User: The target is an SDR family NAD(P)-dependent oxidoreductase from Vibrio: MIVITGASSGLGAELAKLYDAEGKATYLTGRSESKLSTVTNCLSNNVGYRACDLASHQEVEQLFEQLDSIPSTVVHSAVCGFLS

The starting antibody Fv, numbered sequentially along each chain, is: VH: QVQLVQSGAEVKKPGASVKVSCKASGYTFTDDRISWVRQAPGQGIEWMGWISPEAGKTNYAQKVQGRVTMTTDRSTSTAYMDLRSLRSDDTAVYYCARNNRESSDGFYYPWIIDVWGQGTTVTVSS VL: DVVMTQSPLSLPVTLGQPASISCRSSQSLGKFFGNRSLNWFQQRPGQSPRRLIYKASDRDSGVPDRFSGSGSGTDFTLKISRVEAEDVGFYYCMQRVVGSPTFGGGTKVEIK

Modelled complex:
Amino acid sequence: MIVITGASSGLGAELAKLYDAEGKATYLTGRSESKLSTVTNCLSNNVGYRACDLASHQEVEQLFEQLDSIPSTVVHSAVCGFLS
Amino acid sequence: QVQLVQSGAEVKKPGASVKVSCKASGYTFTDDRISWVRQAPGQGIEWMGWISPEAGKTNYAQKVQGRVTMTTDRSTSTAYMDLRSLRSDDTAVYYCARNNRESSDGFYYPWIIDVWGQGTTVTVSS
Amino acid sequence: DVVMTQSPLSLPVTLGQPASISCRSSQSLGKFFGNRSLNWFQQRPGQSPRRLIYKASDRDSGVPDRFSGSGSGTDFTLKISRVEAEDVGFYYCMQRVVGSPTFGGGTKVEIK
């Protein structure tokens, strides 16, 4: 299973579609629940999504604790730390 | 209230095709998937696949892959299941069902089936 | 695919007595994820299935409180605290955690 952060729109949403087209199970997170719902409703292999404040260490920890039995592949598409 | 109303019973010969319709009402048709399942006489329930009306995306069970086509008509809120190359073991009651996502905690949104059509009996005999 | 095994296949019960139906998965469904994907359906004679229980334990709207669901991992249970004549029919569990959705083989509840 692949966890994609920043998946509400932009690069994250496109990565979700690409992984889904490869048959990969995806779990999506980002700030907008409605945008996440829209993205995941067109995916064949999505297992869930959750709105999450990625700046909150507690929310991020709680998210990964709840992802029971899931491979730890995480794709960070939010570019605040990598490309900025 | 949510309703799924299916087309009537069909009798077919081996090698023919059948197309079952499923008209939805009481919800926004494009918000949810439609799953198709079947139940052979005296047997359990077998999932055949789903279609998403919004994007037209489909996912078919391997057992029927290559013989089934699922479509929708958004203007009439109707889903269709077309099963080709019928065999006697395709004799079953075919159901459409609304396939949505629900979560009590906003964490996991598993795909679930909550409302079923009345069923369409398809009999395949020589 | 995940195989869902129900037991018993046939459950004759006396009116007013409890009934218990078991559903076991061939793979662990996971603590949180599996519970959320496990449903129970009731199919009365001559009718289409209706959802009774979702998320392993939550009753659907209009389902009497004599129905309860429990379990996690590989073992799930549907209980009827006091069987009524209208409870006759088939009961199925269903999961979708991994791969395609799969149903249990069904349990026939009948009054003896």
């Amino acid at each position: 299973m692949i966890v994609i952060t920043g998946a509400s729109s932009g690069l994250g949403a496109e990565l979700a579609k690409l992984y889904d087209a490869e048959g990969k199970a995806t779990y999506l997170t980002g700030r907008s629940e409605s945008k996440l719902s829209t993205v995941t409703n067109c995916l064949s292999n999505n297992v869930g999504y959750r709105a999450c404040d990625l700046a909150s260490h507690q929310e991020v920890e709680q998210l990964f604790e709840q992802l029971d039995s899931i491979p730890s592949t995480v794709v960070h598409s939010a570019v605040c730390g990598f490309l900025s | 209230q949510v309703q799924l109303v299916q087309s009537g019973a069909e009798v077919k010969k081996p090698g023919a095709s059948v197309k079952v319709s499923c008209k939805a009402s009481g919800y926004t048709f494009t918000d949810d998937r439609i799953s198709w399942v079947r139940q052979a006489p005296g047997q359990g329930i077998e999932w055949m696949g789903w279609i998403s009306p919004e994007a037209g995306k489909t996912n078919y069970a391997q057992k029927v892959q290559g013989r089934v086509t699922m479509t929708t008509d958004r203007s009439t809120s109707t889903a269709y299941m077309d099963l080709r190359s019928l065999r006697s073991d395709d004799t079953a009651v075919y159901y459409c069902a609304r396939n949505n996502r629900e979560s009590s905690d906003g964490f996991y949104y598993p795909w679930i089936i909550d409302v079923w059509g009345q069923g369409t009996t398809v009999t395949v005999s020589s | 695919d995940v195989v869902m095994t129900q037991s018993p296949l046939s459950l004759p019960v006396t009116l007013g007595q409890p009934a218990s139906i078991s559903c076991r998965s061939s793979q662990s469904l996971g603590k949180f994820f599996g519970n959320r994907s496990l449903n129970w359906f009731q199919q009365r004679p001559g009718q289409s299935p209706r959802r009774l229980i979702y998320k392993a334990s939550d009753r659907d709207s209009g389902v009497p409180d004599r129905f309860s669901g429990s379990g996690s991992g590989t073992d799930f249970t549907l209980k009827i605290s006091r069987v009524e004549a209208e409870d006759v029919g088939f009961y199925y569990c269903m999961q979708r955690v991994v791969g395609s959705p799969t149903f249990g083989g069904g349990t026939k509840v009948e009054i003896k």

Expert: Every structure and binding outcome here comes from prediction, not measurement.

User: With H: and L: marking the antibody chains and target residues unprefixed, does H:Lys57→Val/H:Phe107→Asn/L:Phe32→Tyr gain or lose predicted affinity against the start?

Expert: H:Lys57 hydrogen-bonds to the Cys42 backbone, and L:Phe32 rests on Gln66. H:Phe107 lies against Arg50, Leu63, Gln66 and Leu67, its backbone bonding to Tyr27. The variant gains predicted affinity and becomes the reference for further edits. H:Val57 touches Cys42, H:Asn107 hydrogen-bonds to Tyr27 and Gln66, and L:Tyr32 meets Leu67 and Asp68. An amide may suit those polar partners better than a phenyl ring, though no edit is isolated.

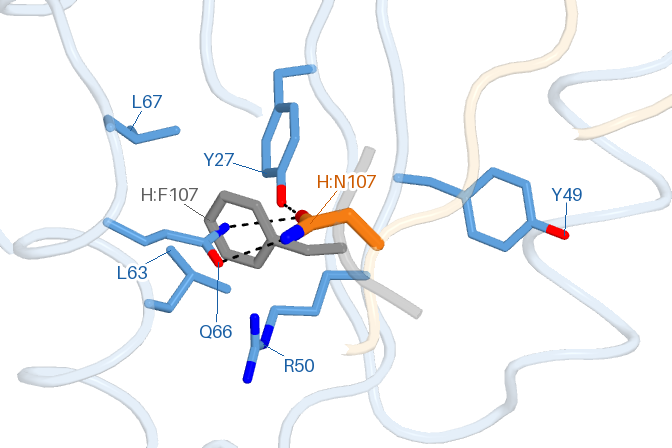
H:Phe107→Asn near Tyr27, Arg50 and Gln66, with the old side chain gray, the new one orange and target residues blue. Each close-up shows one of several predicted models, with close polar atoms joined by dashes; a bond that most other predictions lack is treated as absent in the text.

User: Is H:Tyr108→Phe/L:Phe33→Leu/L:Arg96→Lys an upgrade?

Expert: H:Tyr108 contacts Glu33 and Tyr49, L:Phe33 touches Met1 and Val47, and L:Arg96 bonds to the Ser44 backbone. It is a predicted sideways move, so the reference stays. H:Phe108 and L:Lys96 preserve those contacts, suggesting the hydroxyl and guanidinium are dispensable here, while L:Leu33 shifts to Tyr27 and Asp68.

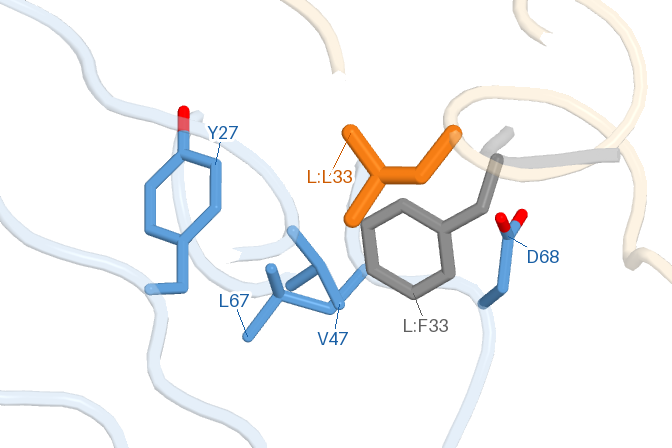
L:Phe33→Leu near Tyr27, Val47 and Asp68, with the old binder overlaid on the new pose.

User: Is H:Arg33→Tyr/H:Asn107→Thr/L:Tyr32→Trp expected to make a better binder?

Expert: H:Arg33 bonds to the Leu43 backbone and H:Asn107 to Tyr27 and Gln66, while L:Tyr32 meets Leu67 and Asp68. The variant is predicted to bind far more poorly. No reliable complex emerges, so disrupted hydrogen bonding is only a possible cause.

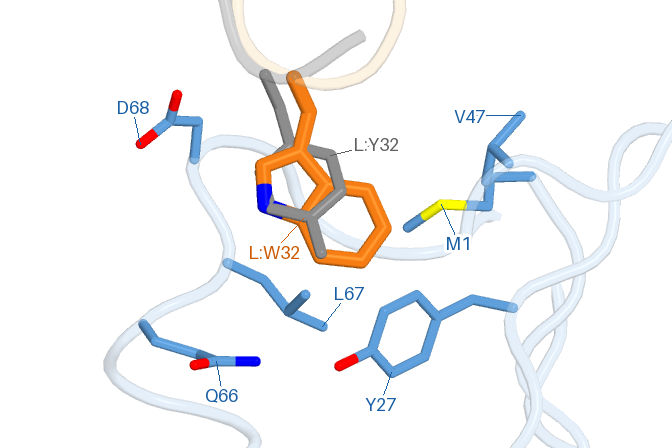
L:Tyr32→Trp near Leu67 and Asp68, overlaid on the reference pose.

User: Any predicted binding benefit from H:Arg33→Ser/H:Ser52→Arg/H:Gly106→Ser?

Expert: H:Arg33 holds the Leu43 backbone, H:Ser52 grazes Asn41, and H:Gly106 skims Tyr49, Arg50 and Ala51. The combination is a large predicted liability, with no dependable placement. Serine probably cannot match arginine's reach, and an arginine nearby apparently does not compensate.

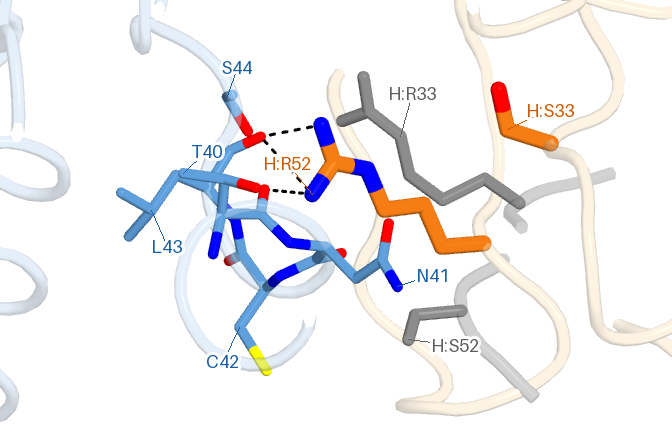
H:Ser52→Arg/H:Arg33→Ser beside Asn41 and Leu43.

User: Tighter or looser after H:Arg33→Ser/H:Gly106→Ala?

Expert: The same Leu43 bond and glancing glycine contacts are involved. Predicted binding is far looser, and the pose is uncertain. The loss therefore does not require H:Arg52, but either edit here could cause it.

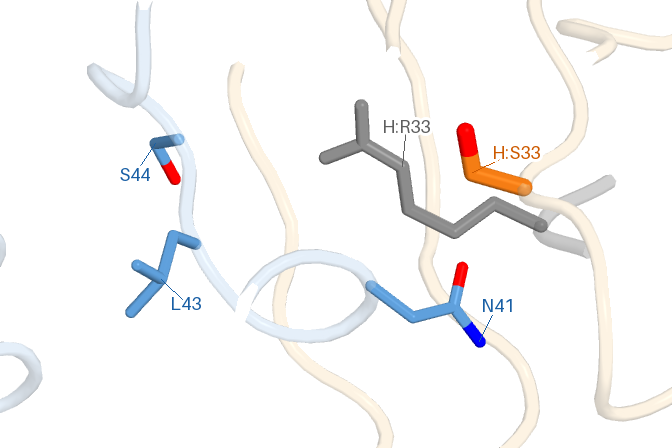
H:Arg33→Ser beside Asn41, Leu43 and Ser44.

User: Rank H:Gly106→Asp/L:Phe33→Tyr against the reference.

Expert: H:Gly106 lies lightly along Tyr49 to Ala51, and L:Phe33 touches Met1 and Val47. The reference is predicted to bind more strongly. L:Tyr33 moves to Asp68, and H:Asp106 only grazes Arg50 despite their opposite charges. H:Asp105 loses its bond to Arg50 and H:Asn107 its bond to Gln66, suggesting that this loop needs glycine's flexibility.

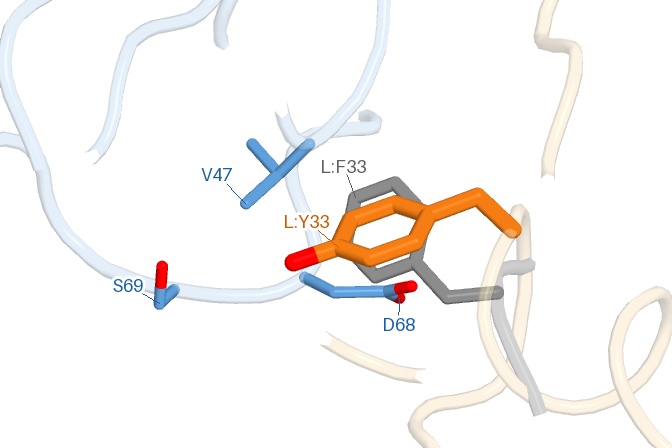
L:Phe33→Tyr near Val47 and Asp68, with the old binder overlaid on the new pose.

User: Does L:Val98→Tyr gain or lose modelled affinity?

Expert: L:Val98 just brushes Asn45. Predicted affinity is conserved, and the reference stays. The tyrosine finds no lasting partner, so its extra bulk seems to add nothing.

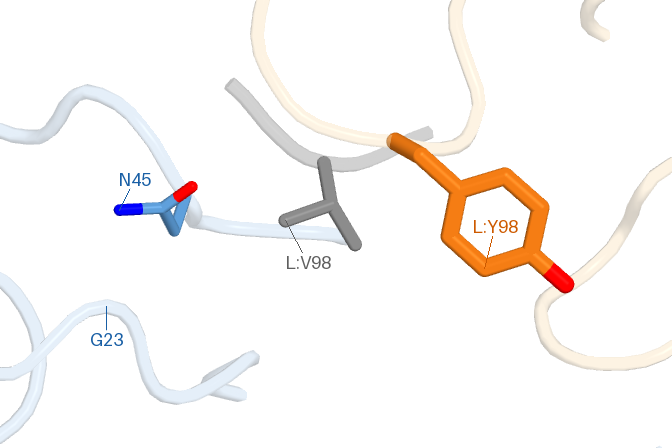
L:Val98→Tyr near Gly23 and Asn45.

User: Would H:Arg101→Tyr be an upgrade?

Expert: H:Arg101, in CDR-H3, hydrogen-bonds to Ser37 and leans on Tyr49. The edit is a predicted upgrade and enters the reference. H:Tyr101 nestles against Thr40, Asn46 and Tyr49 and bonds to Asn46, while L:Tyr32 shifts toward Met1, Ala25 and Val47. A rigid ring with a polar tip may fit this patch better than a flexible, charged chain.

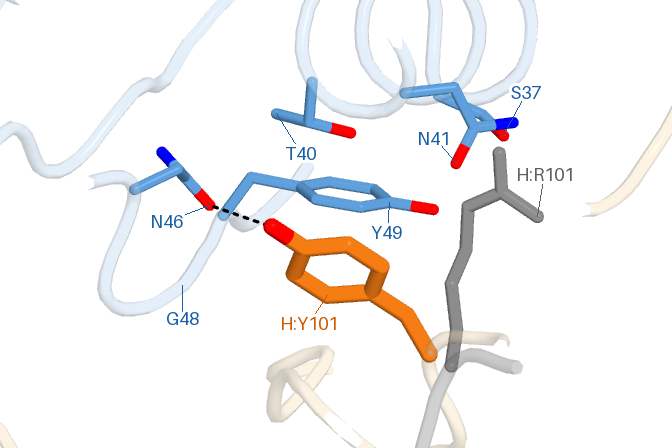
H:Arg101→Tyr among Ser37, Thr40, Asn46 and Tyr49.

User: Is the H:Ser52→Gly/H:Gly106→Val/L:Tyr32→Leu version predicted to be a better binder?

Expert: H:Ser52 brushes Asn41, H:Gly106 skims Tyr49 to Ala51, and L:Tyr32 covers Met1, Ala25 and Val47. It is a far poorer binder in the prediction, without a trustworthy pose. Branched valine may strain the loop, though the other edits could contribute.

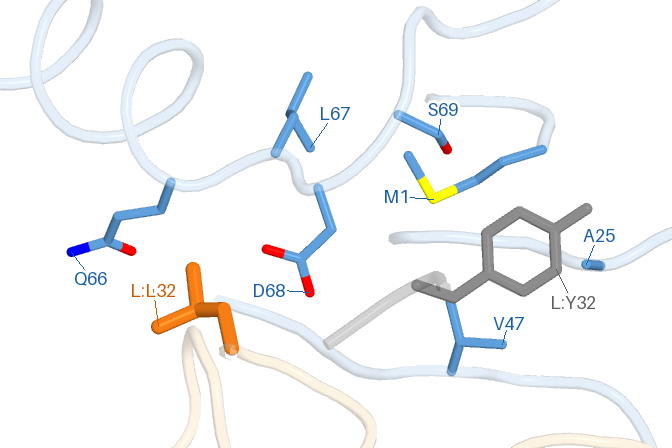
L:Tyr32→Leu near Met1, Ala25 and Val47, overlaid on the reference pose.

User: Any benefit from H:Asp32→His/H:Tyr101→Gly?

Expert: H:Asp32 grazes Asn41, while H:Tyr101 engages Thr40, Asn46 and Tyr49. There is a large predicted benefit, and both edits join the reference. Neither new residue steadily touches the target. Instead, H:Arg33 trades its Leu43 bond for bonds to Thr40, Asn41 and the Ser37 backbone. Although tyrosine improves on arginine, removing the side chain may give H:Arg33 room to reach this helix. Losing the neighboring aspartate's charge could also help.

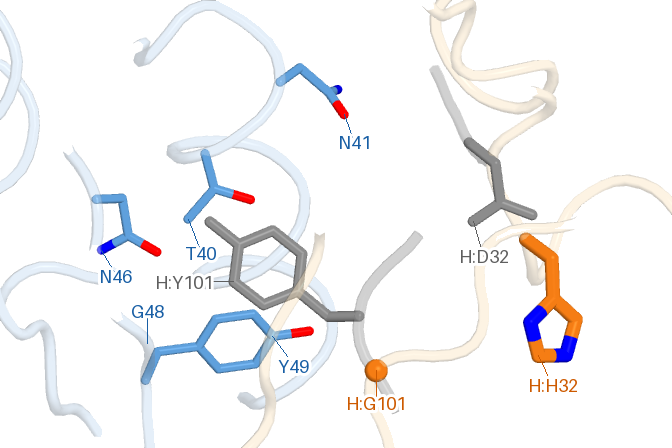
H:Tyr101→Gly/H:Asp32→His near Thr40, Asn41 and Tyr49.

User: Tighter or looser after H:Gly101→Tyr/H:Asp105→Gly/H:Tyr109→Phe?

Expert: H:Gly101 has no stable contact, the H:Asp105 backbone bonds to Arg50, and H:Tyr109 brushes Val47 and Gly48. Modelled binding is looser. H:Gly105 and H:Phe109 keep those contacts, but H:Tyr101 takes over Ser37, Thr40 and Asn41, and H:Arg33 returns to Leu43. This supports the idea that the two compete for the helix, with H:Arg33 the better partner.

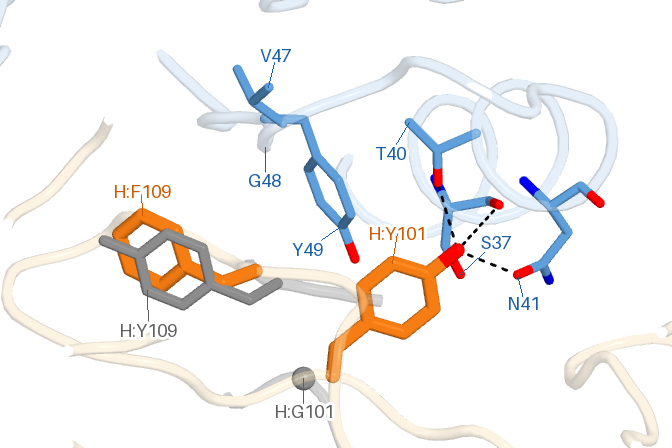
H:Gly101→Tyr/H:Tyr109→Phe near Ser37, Thr40, Asn41 and Val47.

User: Which is predicted to bind more strongly, L:Gly30→Val/L:Arg96→Asp/L:Val98→Lys or the reference?

Expert: L:Gly30 grazes Asp68, L:Arg96 bonds to the Ser44 and Asn46 backbones, and L:Val98 rests on Asn45. The reference is predicted to be far stronger. None of the replacements holds a contact. One likely factor is that short, negative aspartate cannot donate hydrogen bonds to backbone carbonyls as arginine does.

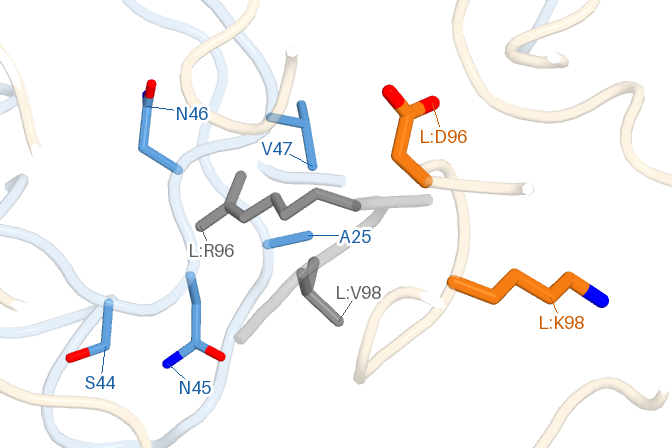
L:Arg96→Asp/L:Val98→Lys beside Ser44, Asn45 and Asn46.

User: Does predicted affinity rise or fall with H:Glu54→Val/H:Asp105→Gly?

Expert: H:Glu54 brushes Thr38, and H:Asp105 bonds to Arg50 through its backbone. Computed affinity falls sharply, leaving no convincing pose. These contacts do not explain the drop, especially as H:Gly105 keeps that bond in an earlier variant.

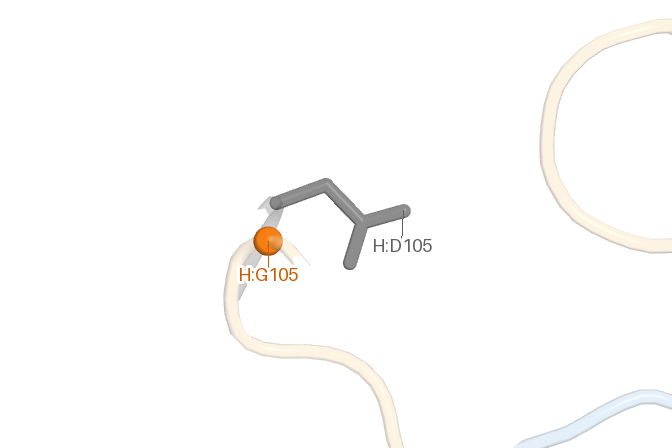
H:Asp105→Gly, with no target residue close enough to draw.

User: Is H:Asn59→Val/L:Gly30→Tyr/L:Phe33→Arg an upgrade?

Expert: H:Asn59 bonds to the Leu43 backbone, L:Gly30 grazes Asp68, and L:Phe33 now lies against Tyr27, Leu67 and Asp68. It is a large predicted downgrade with an unresolved pose. Valine's inability to form a side-chain hydrogen bond may matter, as may placing a charge beside Leu67.

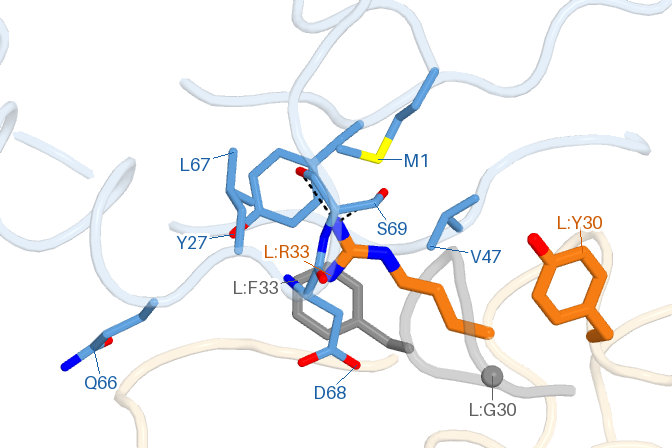
L:Phe33→Arg/L:Gly30→Tyr near Tyr27, Leu67 and Asp68.

User: Is H:Val57→Lys/H:Tyr109→Phe/H:Trp111→His expected to give a better binder?

Expert: H:Val57 rests on Asn41, H:Tyr109 brushes Val47 and Gly48, and H:Trp111 skims Leu43, Ser44 and Asn46. Expected binding is far poorer. H:Lys57 has no steady partner, the other two touch lightly, and H:Arg33 again exchanges its helix bonds for Leu43. The valine or tryptophan may help position that arginine.

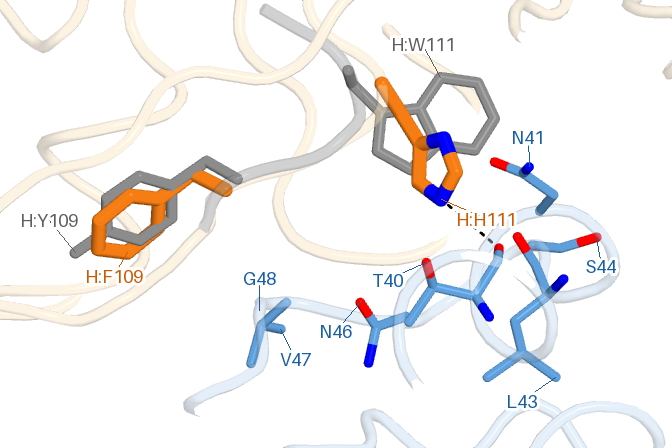
H:Trp111→His/H:Tyr109→Phe near Thr40, Leu43, Asn46 and Val47.

User: Any benefit from H:Tyr108→Phe/H:Tyr109→Arg/L:Gly99→Val?

Expert: H:Tyr108 pairs backbones with Tyr49, as L:Gly99 does with Ser44, and H:Tyr109 grazes Val47 and Gly48. The set is a large predicted liability and cannot be placed reliably. Since an earlier variant tolerates H:Phe108, the new charge or crowding by L:Val99 seems the likelier cause.

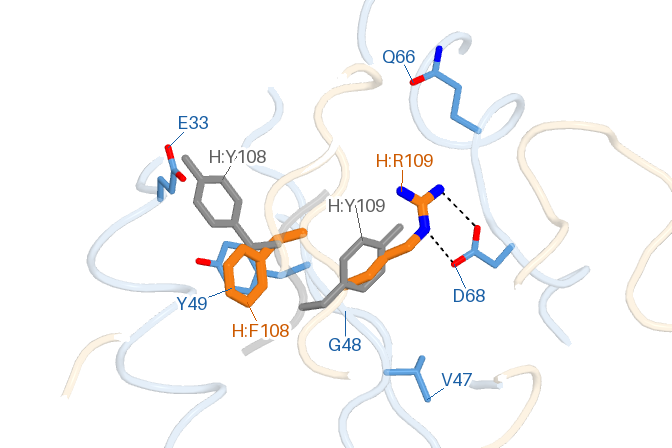
H:Tyr108→Phe/H:Tyr109→Arg near Glu33, Val47 and Tyr49.

User: Tighter or looser with L:Arg36→Ile/L:Ser37→Arg?

Expert: L:Arg36 brushes Gln66, and L:Ser37 has no regular contact. Predicted binding is far looser. L:Ile36 finds no partner, while L:Arg37 touches Val47 and bonds to the Asn46 backbone. L:Arg96 loses its own Asn46 bond, H:Tyr108 leaves Glu33 and H:Pro110 leaves Tyr49, so the added arginine may displace better interactions.

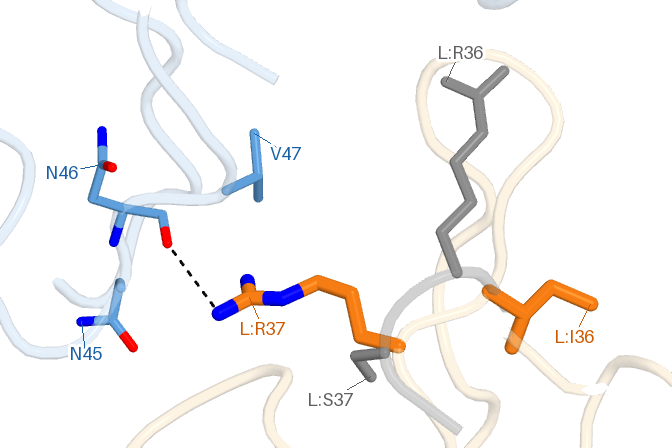
L:Ser37→Arg/L:Arg36→Ile near Asn46 and Val47, with the old binder overlaid on the new pose.

User: Which design is best overall, and what does this target want?

Expert: The best carries H:Asp32→His/H:Lys57→Val/H:Arg101→Gly/H:Phe107→Asn/L:Phe32→Tyr. It is predicted to bind far better than the start, with moderate confidence in the interface: VH: QVQLVQSGAEVKKPGASVKVSCKASGYTFTDHRISWVRQAPGQGIEWMGWISPEAGVTNYAQKVQGRVTMTTDRSTSTAYMDLRSLRSDDTAVYYCARNNGESSDGNYYPWIIDVWGQGTTVTVSS VL: DVVMTQSPLSLPVTLGQPASISCRSSQSLGKYFGNRSLNWFQQRPGQSPRRLIYKASDRDSGVPDRFSGSGSGTDFTLKISRVEAEDVGFYYCMQRVVGSPTFGGGTKVEIK

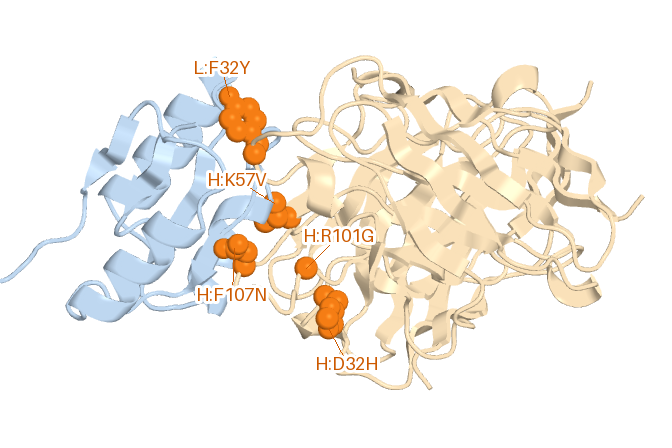
The final complex, with the target pale blue, the binder pale orange and changed side chains as orange spheres.

The predictions favor hydrogen-bond donors along the target's Ser37 to Asn46 stretch: H:Arg33 on the helix, H:Asn59 at Leu43, and a long basic side chain such as L:Arg96 at Ser44. H:Trp50 and compact H:Val57 meet Asn41, while H:Gly101 appears to leave H:Arg33 room.

Elsewhere they favor polar H:Asn107 at Tyr27 and Gln66, an aromatic ring such as H:Tyr108 against Tyr49, and L:Tyr32 and L:Phe33 covering the surface around Val47 and Leu67. Backbone bonds from H:Asp105, H:Tyr108 and L:Gly99 add support.

They argue against replacing H:Arg33, adding side chains at H:Gly106 or L:Gly99, making L:Arg96 acidic, or introducing bulk that competes with established hydrogen bonds. Most of these preferences come from combined edits, so each residue's share remains an inference.